Nanobody recognition of a quinoa S-protein homolog

The target was S-protein homolog 1-like from Chenopodium quinoa.

Target sequence: MGWSFLPGQYSVEVVNGLATMDILDIHCKKSGFKSKDLEISHIPGNGNYSWTFNTSIVKSMSYECNLTWPNHGHLSFTAFEDNKIFVDDYCGGRHCSWKATDSGIYLYNIKHRNFTFVTTWYKYLYTEVSCKLGNYY

Starting nanobody, numbered sequentially like the target: QVQLVESGGGLVQPGGSLRLSCVASGFTSNIFSDNWFRQAPGKEREFVAGVTSGNGRTYYADSVKGRFTVSRDDAKNTVYLQMNSLKPEDTGVYYCKRSGLTPSERLWGQGTQVTVSS

Structure prediction before any mutation:
């Protein structure tokens, strides 16, 4: 990679913006050097889940997260990468904000002051309540 | 379902030009980077050039700056590498790779051979 990178303190937040106000489950893991499991947490409607960490030029790391929207679906995303593209172009700063919505998850770009769509939910083929062969996605 | 298909490689004399294309299909994210890598025989793959989806920022390895131009056609979901002033050391297999913020499939194209020789 030919990009330059500035180490320092960063934060990530994931906002539950579901119109339904359903609780989301989030499970994030730090990957790379000295990996760490942040364990499952719950994000109430209009709530958030956030953490602060430091990066360095000699340690490669990322945070990989899964969101589960009970009875609807799940999605996975790279919440942070310690490289110039993520920090400068995708996040646009040091405080990266993600927003989960009914349509999927978005990343706020601080420099552009807008949200960019990242991925949609992988929806279940049928509901557990009915225990029937239902609609597929 | 997701797919990257490269084309445009070939044999060219020193000082010549080639344009590589990489067509992406099946991807739904609006945030990603499309990158070109190359691999000479007996060497590891090395980064050549890349372009981001949002602001269209481009990045180049020092060895190709001023000679190569990467660009993207969003309507065709295609990334291009325009290679000018080619040198024998540019010889290798050129690969396209999309990097994004979902658990990436480690998706590389099959590669396209570029040979620069007199």
């Amino acid at each position: 990679m030919g990009w330059s990178f500035l180490p320092g303190q960063y934060s990530v937040e994931v906002v539950n913006g579901l119109a339904t106000m359903d609780i989301l489950d989030i499970h994030c893991k730090k990957s790379g050097f000295k990996s760490k499991d942040l364990e499952i947490s719950h994000i109430p409607g209009n709530g958030n889940y956030s953490w602060t960490f430091n990066t360095s030029i000699v340690k490669s790391m990322s945070y990989e997260c899964n969101l589960t929207w009970p009875n609807h679906g799940h999605l996975s995303f790279t919440a942070f990468e310690d490289n110039k593209i993520f920090v400068d172009d995708y996040c646009g700063g040091r405080h990266c904000s993600w927003k989960a919505t009914d349509s999927g998850i978005y990343l706020y770009n601080i420099k552009h002051r807008n949200f960019t769509f990242v991925t949609t939910w992988y929806k279940y083929l049928y509901t557990e309540v009915s225990c029937k062969l239902g609609n597929y996605y | 379902q997701v797919q990257l298909v490269e084309s445009g490689g070939g044999l060219v004399q020193p000082g010549g030009s080639l344009r590589l294309s990489c067509v992406a299909s099946g991807f739904t994210s609006n945030i990603f980077s499309d990158n070109w890598f190359r691999q000479a025989p007996g060497k590891e793959r090395e980064f050549v050039a890349g372009v981001t989806s949002g602001n269209g920022r481009t990045y180049y390895a020092d060895s190709v700056k001023g000679r190569f131009t990467v660009s993207r056609d969003d309507a065709k979901n295609t990334v291009y590498l325009q290679m000018n002033s080619l040198k024998p050391e540019d010889t290798g297999v050129y690969y396209c790779k999309r990097s994004g913020l979902t658990p990436s499939e480690r998706l590389w194209g099959q590669g396209t051979q570029v040979t620069v020789s007199s």

All structures and binding outcomes here were computed, and none came from an assay.

The first variant changed the binder's Tyr59 to Phe, and the predicted advantage went to the parent, meaning the best design so far. In CDR2, Tyr59 had rested against the target's helical Ile85 and hydrogen-bonded to its Asp89. Without the hydroxyl, no reliable complex was modelled. A wholly nonpolar side chain may sit poorly so near an acidic group.

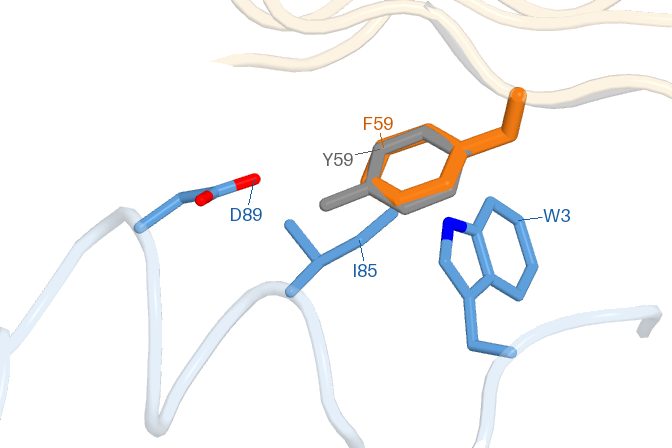
Tyr59 to Phe, overlaid on the parent's pose near Ile85 and Asp89, with the old side chain gray, the new one orange and target residues blue. In every panel, a dashed line is a polar contact in that particular model; the description keeps to bonds found in a majority of the models.

With Phe32 to Arg, Ser33 to Thr and Leu101 to Phe, predicted binding worsened. The two CDR1 residues had made backbone hydrogen bonds to the target's Tyr90. Leu101, in CDR3, had paired its backbone with the target's Thr78 and nestled among Thr78, Phe86, Tyr90 and Trp98. The variant had no dependable pose, and no single edit could be blamed.

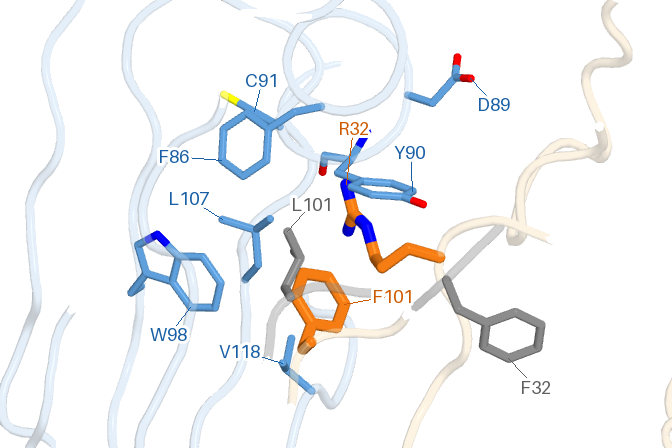
Leu101 to Phe and Phe32 to Arg on the parent's pose, near the target's Phe86, Tyr90 and Trp98.

Ser29 to Arg, Tyr59 to Ala and Leu101 to Gln left a weaker predicted binder, with an uncertain placement. Ser29 had touched the target's Val118 and hydrogen-bonded to its backbone. A bulky replacement there, a shortened side chain at 59 or a polar amide among the target's aromatic rings could each have been costly.

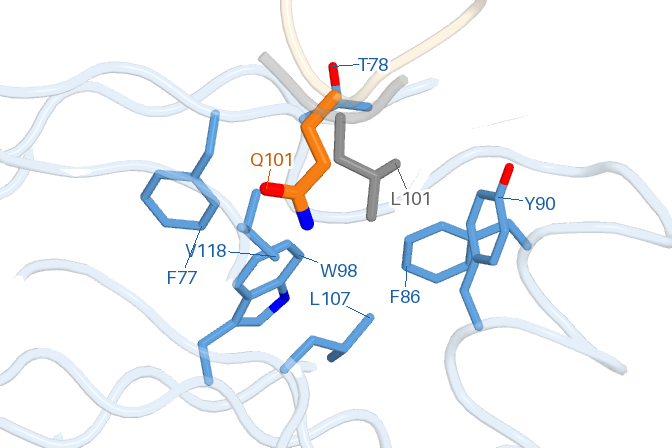
Leu101 to Gln on the parent's pose, near the target's Phe86, Tyr90 and Trp98.

Asn30 to Thr, Leu101 to Ser and Pro103 to Thr lost to the parent in the prediction. Asn30 had paired its backbone with the target's Phe117, and Pro103 had lain against the target's Ser76. No clear pose emerged. Serine offers little of leucine's nonpolar surface, and removing proline may have loosened CDR3, but these effects were not separated.

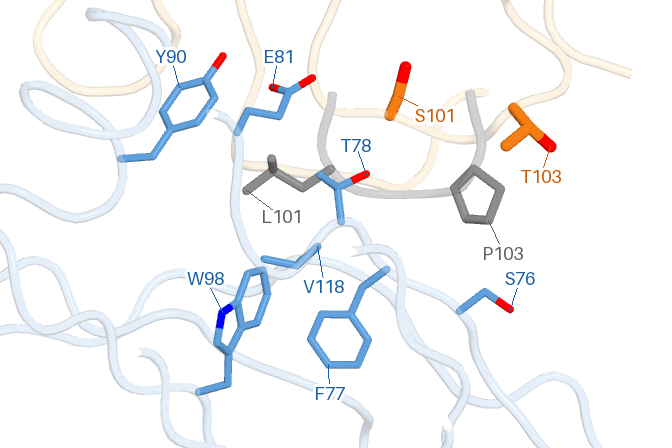
Leu101 to Ser and Pro103 to Thr on the parent's pose, near the target's Ser76, Thr78 and Trp98.

After Thr52 to Ile, Leu101 to Gln and Thr102 to Asn, computed binding declined. Thr52 had only grazed the target's Ile85 and Asp89, while Thr102 had leaned on the target's Thr119. With no trustworthy complex, any benefit of a larger side chain at 52 could not be distinguished from the effect of a more polar CDR3.

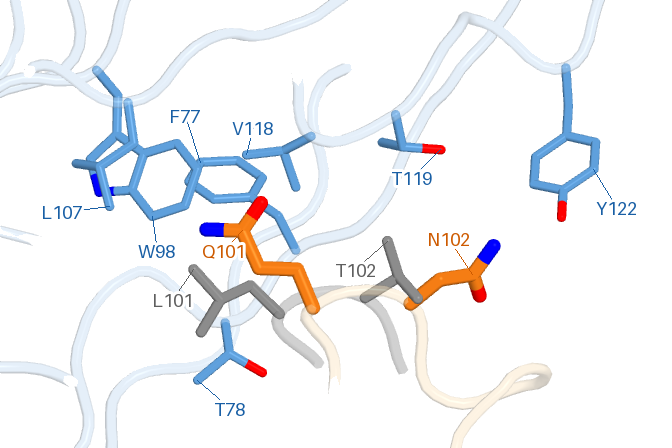
Leu101 to Gln and Thr102 to Asn on the parent's pose, near the target's Trp98 and Thr119.

Ser29 to Phe, Thr102 to Val and Arg106 to Asp made the nanobody a poorer binder in the model. The first two edits removed hydroxyls beside the target's Val118 and Thr119, and the third reversed a CDR3 charge that had no steady partner on the target. The pose was unresolved, as was the cause.

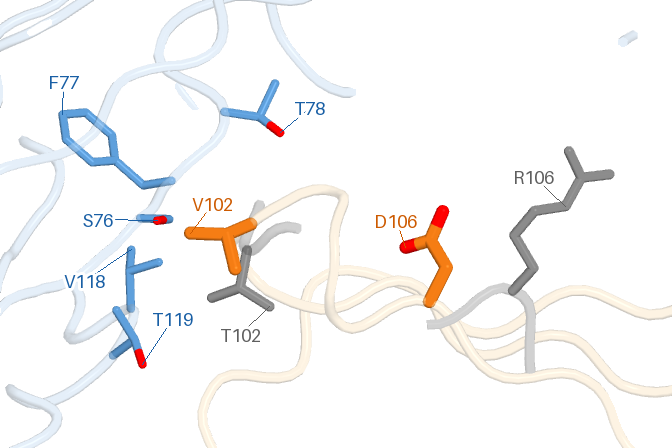
Thr102 to Val and Arg106 to Asp on the parent's pose, near the target's Thr78 and Thr119.

When Leu101 to Trp alone was compared with the parent, the prediction favored the parent. The variant could not be placed with confidence. Although the target's Phe86, Tyr90 and Trp98 offer nonpolar surroundings, a large, flat indole probably fitted them less well than a compact, branched leucine.

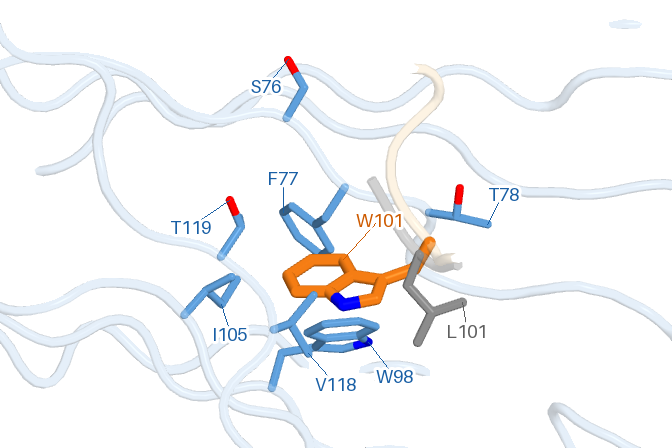
Leu101 to Trp on the parent's pose, near the target's Thr78, Trp98 and Val118.

With Thr28 to Ile, predicted binding improved greatly. This CDR1 threonine had merely brushed the target's Phe117, whereas isoleucine settled against both Phe117 and Thr120. The binder's Thr52 also gained contact with the target's Ile85. Isoleucine keeps threonine's branching but is larger and nonpolar, which probably let it cover more of the aromatic ring. This variant became the parent.

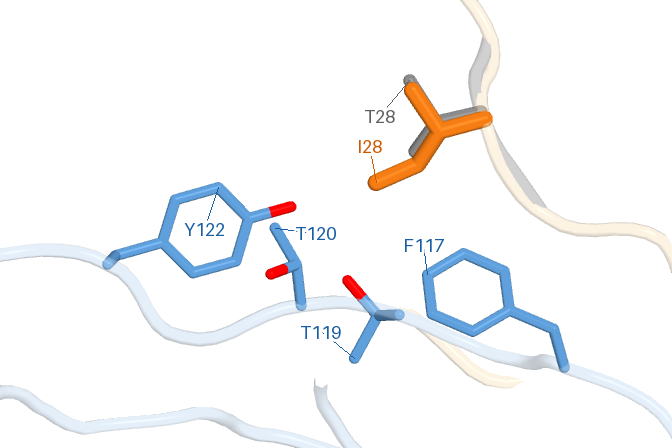
Thr28 to Ile beside the target's Phe117, Thr119 and Thr120.

Tyr59 to His, Leu101 to Gln and Pro103 to Arg left a far weaker predicted binder, lacking a reliable pose. The edits altered contacts with the target's Ile85 and Asp89, its aromatic cluster and its Ser76 all at once, so histidine at 59 could not be judged on its own.

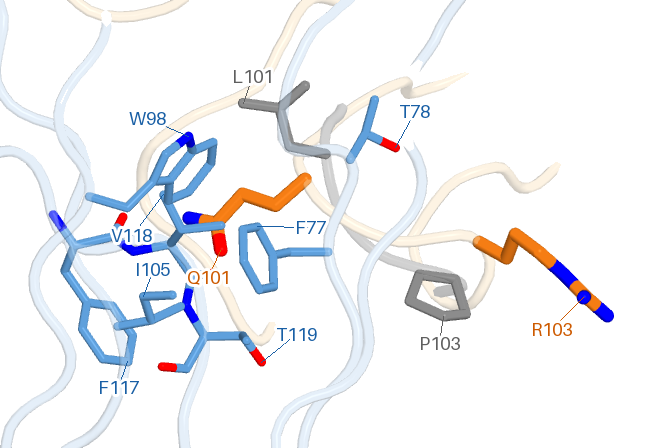
Leu101 to Gln and Pro103 to Arg on the parent's pose, near the target's Thr78, Trp98 and Val118.

For Leu101 to Tyr, the computed advantage lay with the parent. Tyrosine kept the backbone bond to the target's Thr78 and the contacts with Thr78, Phe86 and Tyr90. It also reached the target's Glu81 and hydrogen-bonded to it, but lost Trp98. Elsewhere, the binder's Ser53 gained hydrogen bonds to the target's Tyr90 as Ser33 lost its own, and the binder's Ile31 met the target's Thr116. The new polar contacts apparently did not repay the loss of leucine's fit against Trp98.

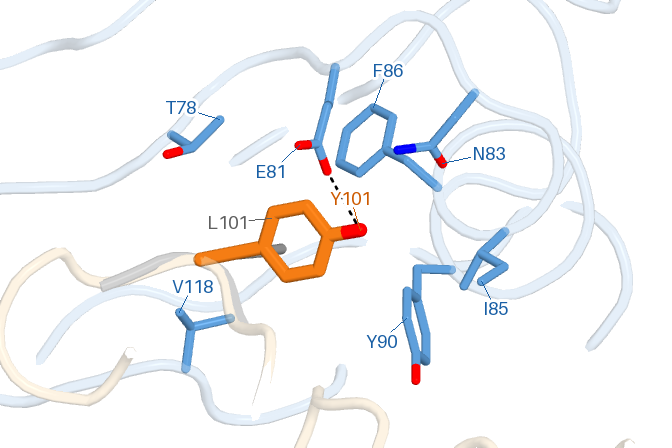
Leu101 to Tyr among the target's Thr78, Glu81, Phe86 and Tyr90.

On changing Tyr59 to Ile, predicted binding fell sharply, and the placement became uncertain. Isoleucine might seem a natural partner for the target's Ile85, but it is shorter than tyrosine and, like phenylalanine, offers nothing polar to the neighborhood of Asp89. Nonpolar character alone seemed insufficient here.

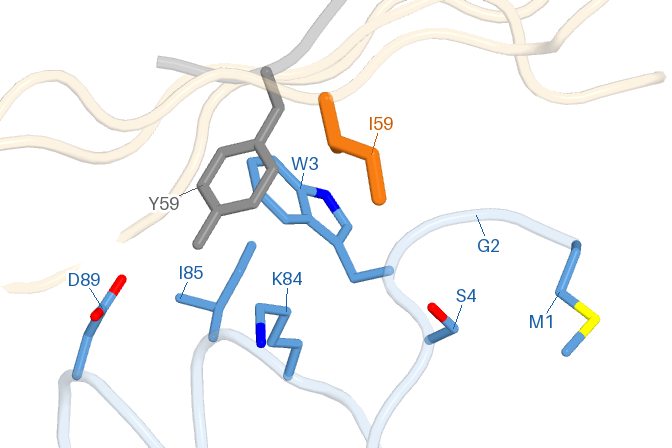
Tyr59 to Ile near the target's Lys84, Ile85 and Asp89.

Ile31 to Val, Ser33 to Tyr and Leu101 to Gln produced a much poorer binder in the model. Ile31 had spanned the target's helical Tyr90 and strand residue Val118, and Ser33 had made a backbone bond to Tyr90. No dependable complex remained. Valine may have been too short to bridge that gap, though either accompanying edit could also explain the loss.

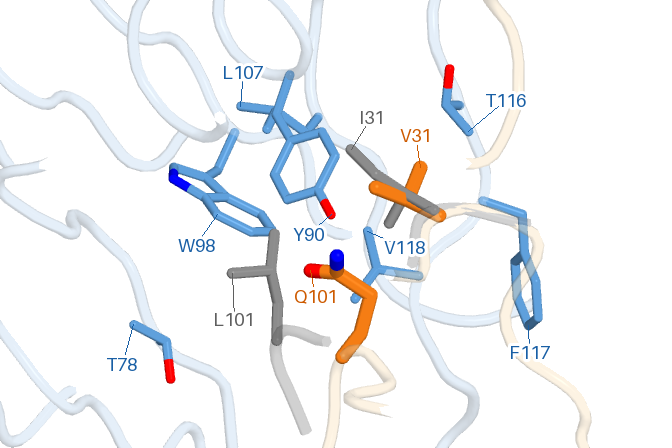
Leu101 to Gln and Ile31 to Val on the parent's pose, near the target's Tyr90, Trp98 and Val118.

Thr102 to His fell far behind the parent in predicted binding and gave no clear pose. In this parent, threonine had fitted against the target's Val118 and Thr119. An imidazole ring may have been too bulky there, immediately beside the binder's Leu101 and its backbone bond to the target.

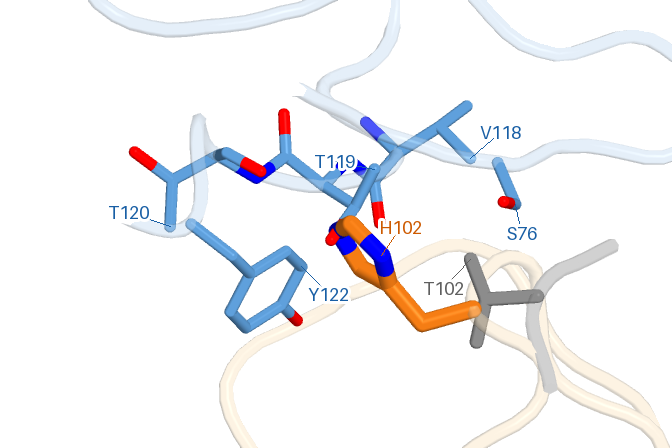
Thr102 to His on the parent's pose, near the target's Val118 and Thr119.

With Tyr59 to Arg, computed binding improved. Arginine kept the contact with the target's Ile85 but not the hydrogen bond to Asp89, so that bond was dispensable. The binder's Thr52 shifted its contact from the target's Ile85 to Asp89. The contacts did not fully explain the gain, since Arg59 formed no salt bridge. Like tyrosine, however, arginine combines a long body with a polar tip, and its charge may suit the acidic neighbor at a distance. The edit was carried forward.

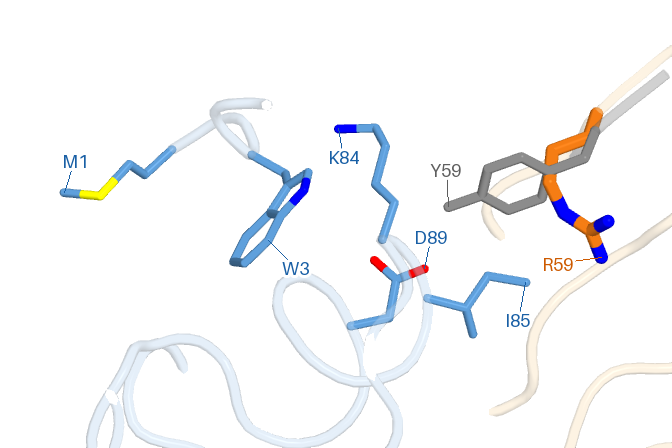
Tyr59 to Arg near the target's Lys84, Ile85 and Asp89.

Thr52 to Leu, Gly54 to Ile and Arg106 to Lys left a stronger predicted binder. Leu52 reached both Ile85 and Asp89 of the target, where threonine had rested only on Asp89. Ile54 lay against the target's Asp89 and Tyr90, where glycine had made no steady contact, and the binder's Ile31 gained the target's Thr116. Meanwhile, Lys106 lost the salt bridge to the target's Glu64 and the hydrogen bond to Thr78 that arginine had made in this parent. Broader coverage of the helix plausibly outweighed those losses, although no edit was tested alone. All three were kept.

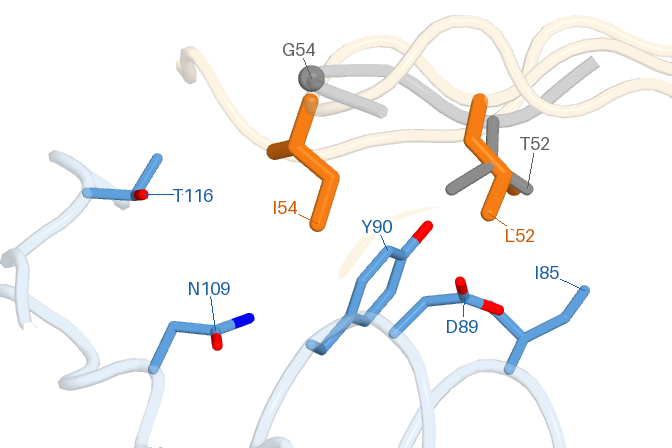
Thr52 to Leu and Gly54 to Ile beside the target's Ile85, Asp89 and Tyr90.

Against this new parent, Leu101 to Asp, Thr102 to Ile and Pro103 to Ala were at a large predicted disadvantage. The whole CDR3 segment touching the target's Ser76, Thr78, aromatic cluster and Thr119 was rewritten, and no credible pose resulted. Burying a carboxylate among aromatic rings is usually costly, which made Asp101 a suspect but not a proven cause.

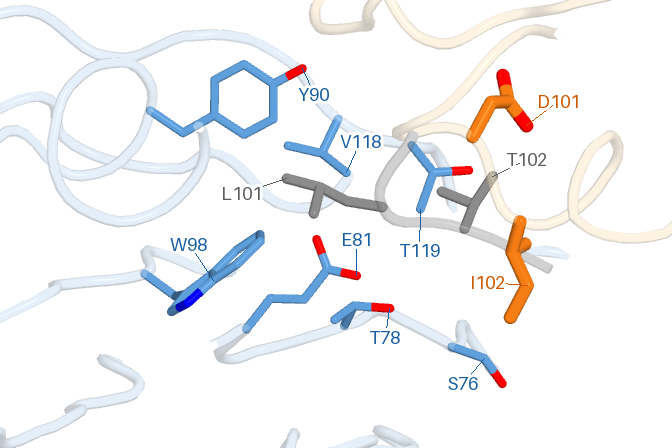
Leu101 to Asp and Thr102 to Ile on the parent's pose, near the target's Thr78, Trp98 and Thr119.

After Ile28 to Pro, modelled binding worsened greatly. Isoleucine had pressed against the target's Phe117, Thr119 and Thr120, whereas proline only skimmed Phe117, Val118 and Thr119. The binder's Asn30 also lost its backbone bond to Phe117. Proline's short, constrained ring probably both reduced the packing and disturbed CDR1's alignment with the target strand.

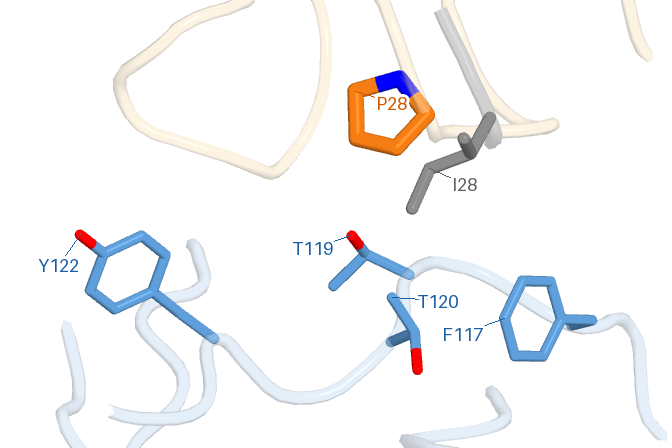
Ile28 to Pro beside the target's Phe117, Thr119 and Thr120.

Ile31 to Val, Leu52 to Ser and Leu101 to Phe left a far weaker predicted binder, with an unreliable placement. Each CDR had an aliphatic contact altered: Ile31 with the target's Tyr90, Thr116 and Val118, Leu52 with its Ile85 and Asp89, and Leu101 with its aromatic cluster. Their separate costs remained unknown.

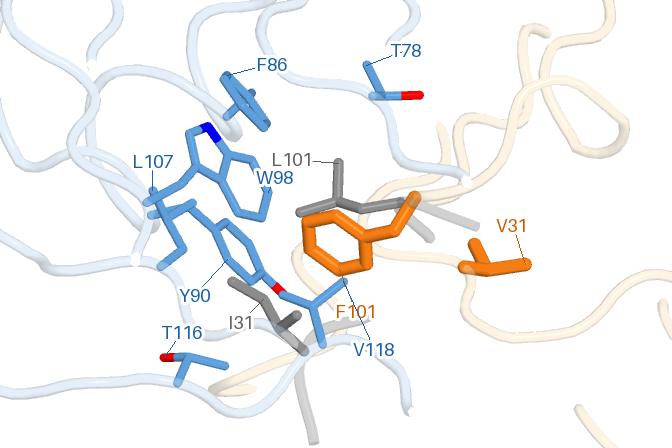
Leu101 to Phe and Ile31 to Val near the target's Phe86, Tyr90, Trp98 and Val118.

The best design overall carried Thr28 to Ile, Thr52 to Leu, Gly54 to Ile, Tyr59 to Arg and Arg106 to Lys. It was predicted to bind far better than the starting nanobody, through a confidently modelled interface.

Final sequence: QVQLVESGGGLVQPGGSLRLSCVASGFISNIFSDNWFRQAPGKEREFVAGVLSINGRTRYADSVKGRFTVSRDDAKNTVYLQMNSLKPEDTGVYYCKRSGLTPSEKLWGQGTQVTVSS

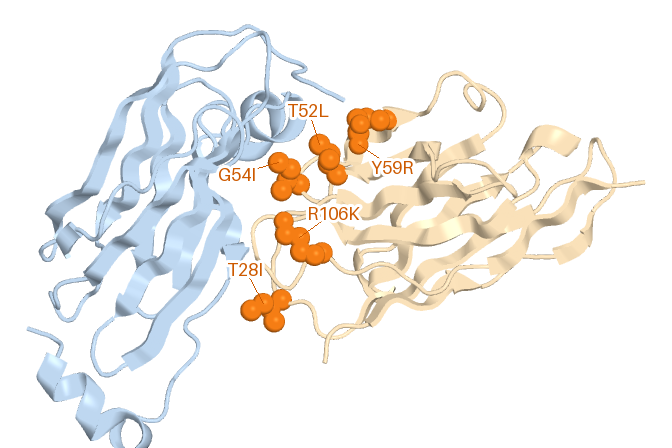
The final complex, with the target pale blue, the binder pale orange and side chains that differ from the start as orange spheres.

The predictions favored a binder that gripped three neighboring parts of this target. At the target's Phe86, Tyr90 and Trp98, they favored leucine at binder position 101, with its backbone bonded to the target's Thr78 and with Thr102 and Pro103 alongside. Along the target's strand from Thr116 to Thr119, they favored a branched, nonpolar Ile28 over Phe117. The binder's Ser29 and Asn30 bonded to that strand's backbone, while Ile31 bridged to the target's Tyr90 and Phe32 made a backbone bond to it.

On the target's helix, the predictions favored a long, polar-tipped residue at binder position 59, arginine above tyrosine, and aliphatic Leu52 and Ile54 as part of a combined edit. The binder's Asn55 and Arg57 supplied a hydrogen bond and a salt bridge to the target's Asp89. Single edits argued against proline at binder position 28, phenylalanine or isoleucine at 59, tryptophan or tyrosine at 101, and histidine at 102. Small polar, amide or acidic residues at 101 were tried only alongside other edits, but every such variant was predicted to bind worse than its parent.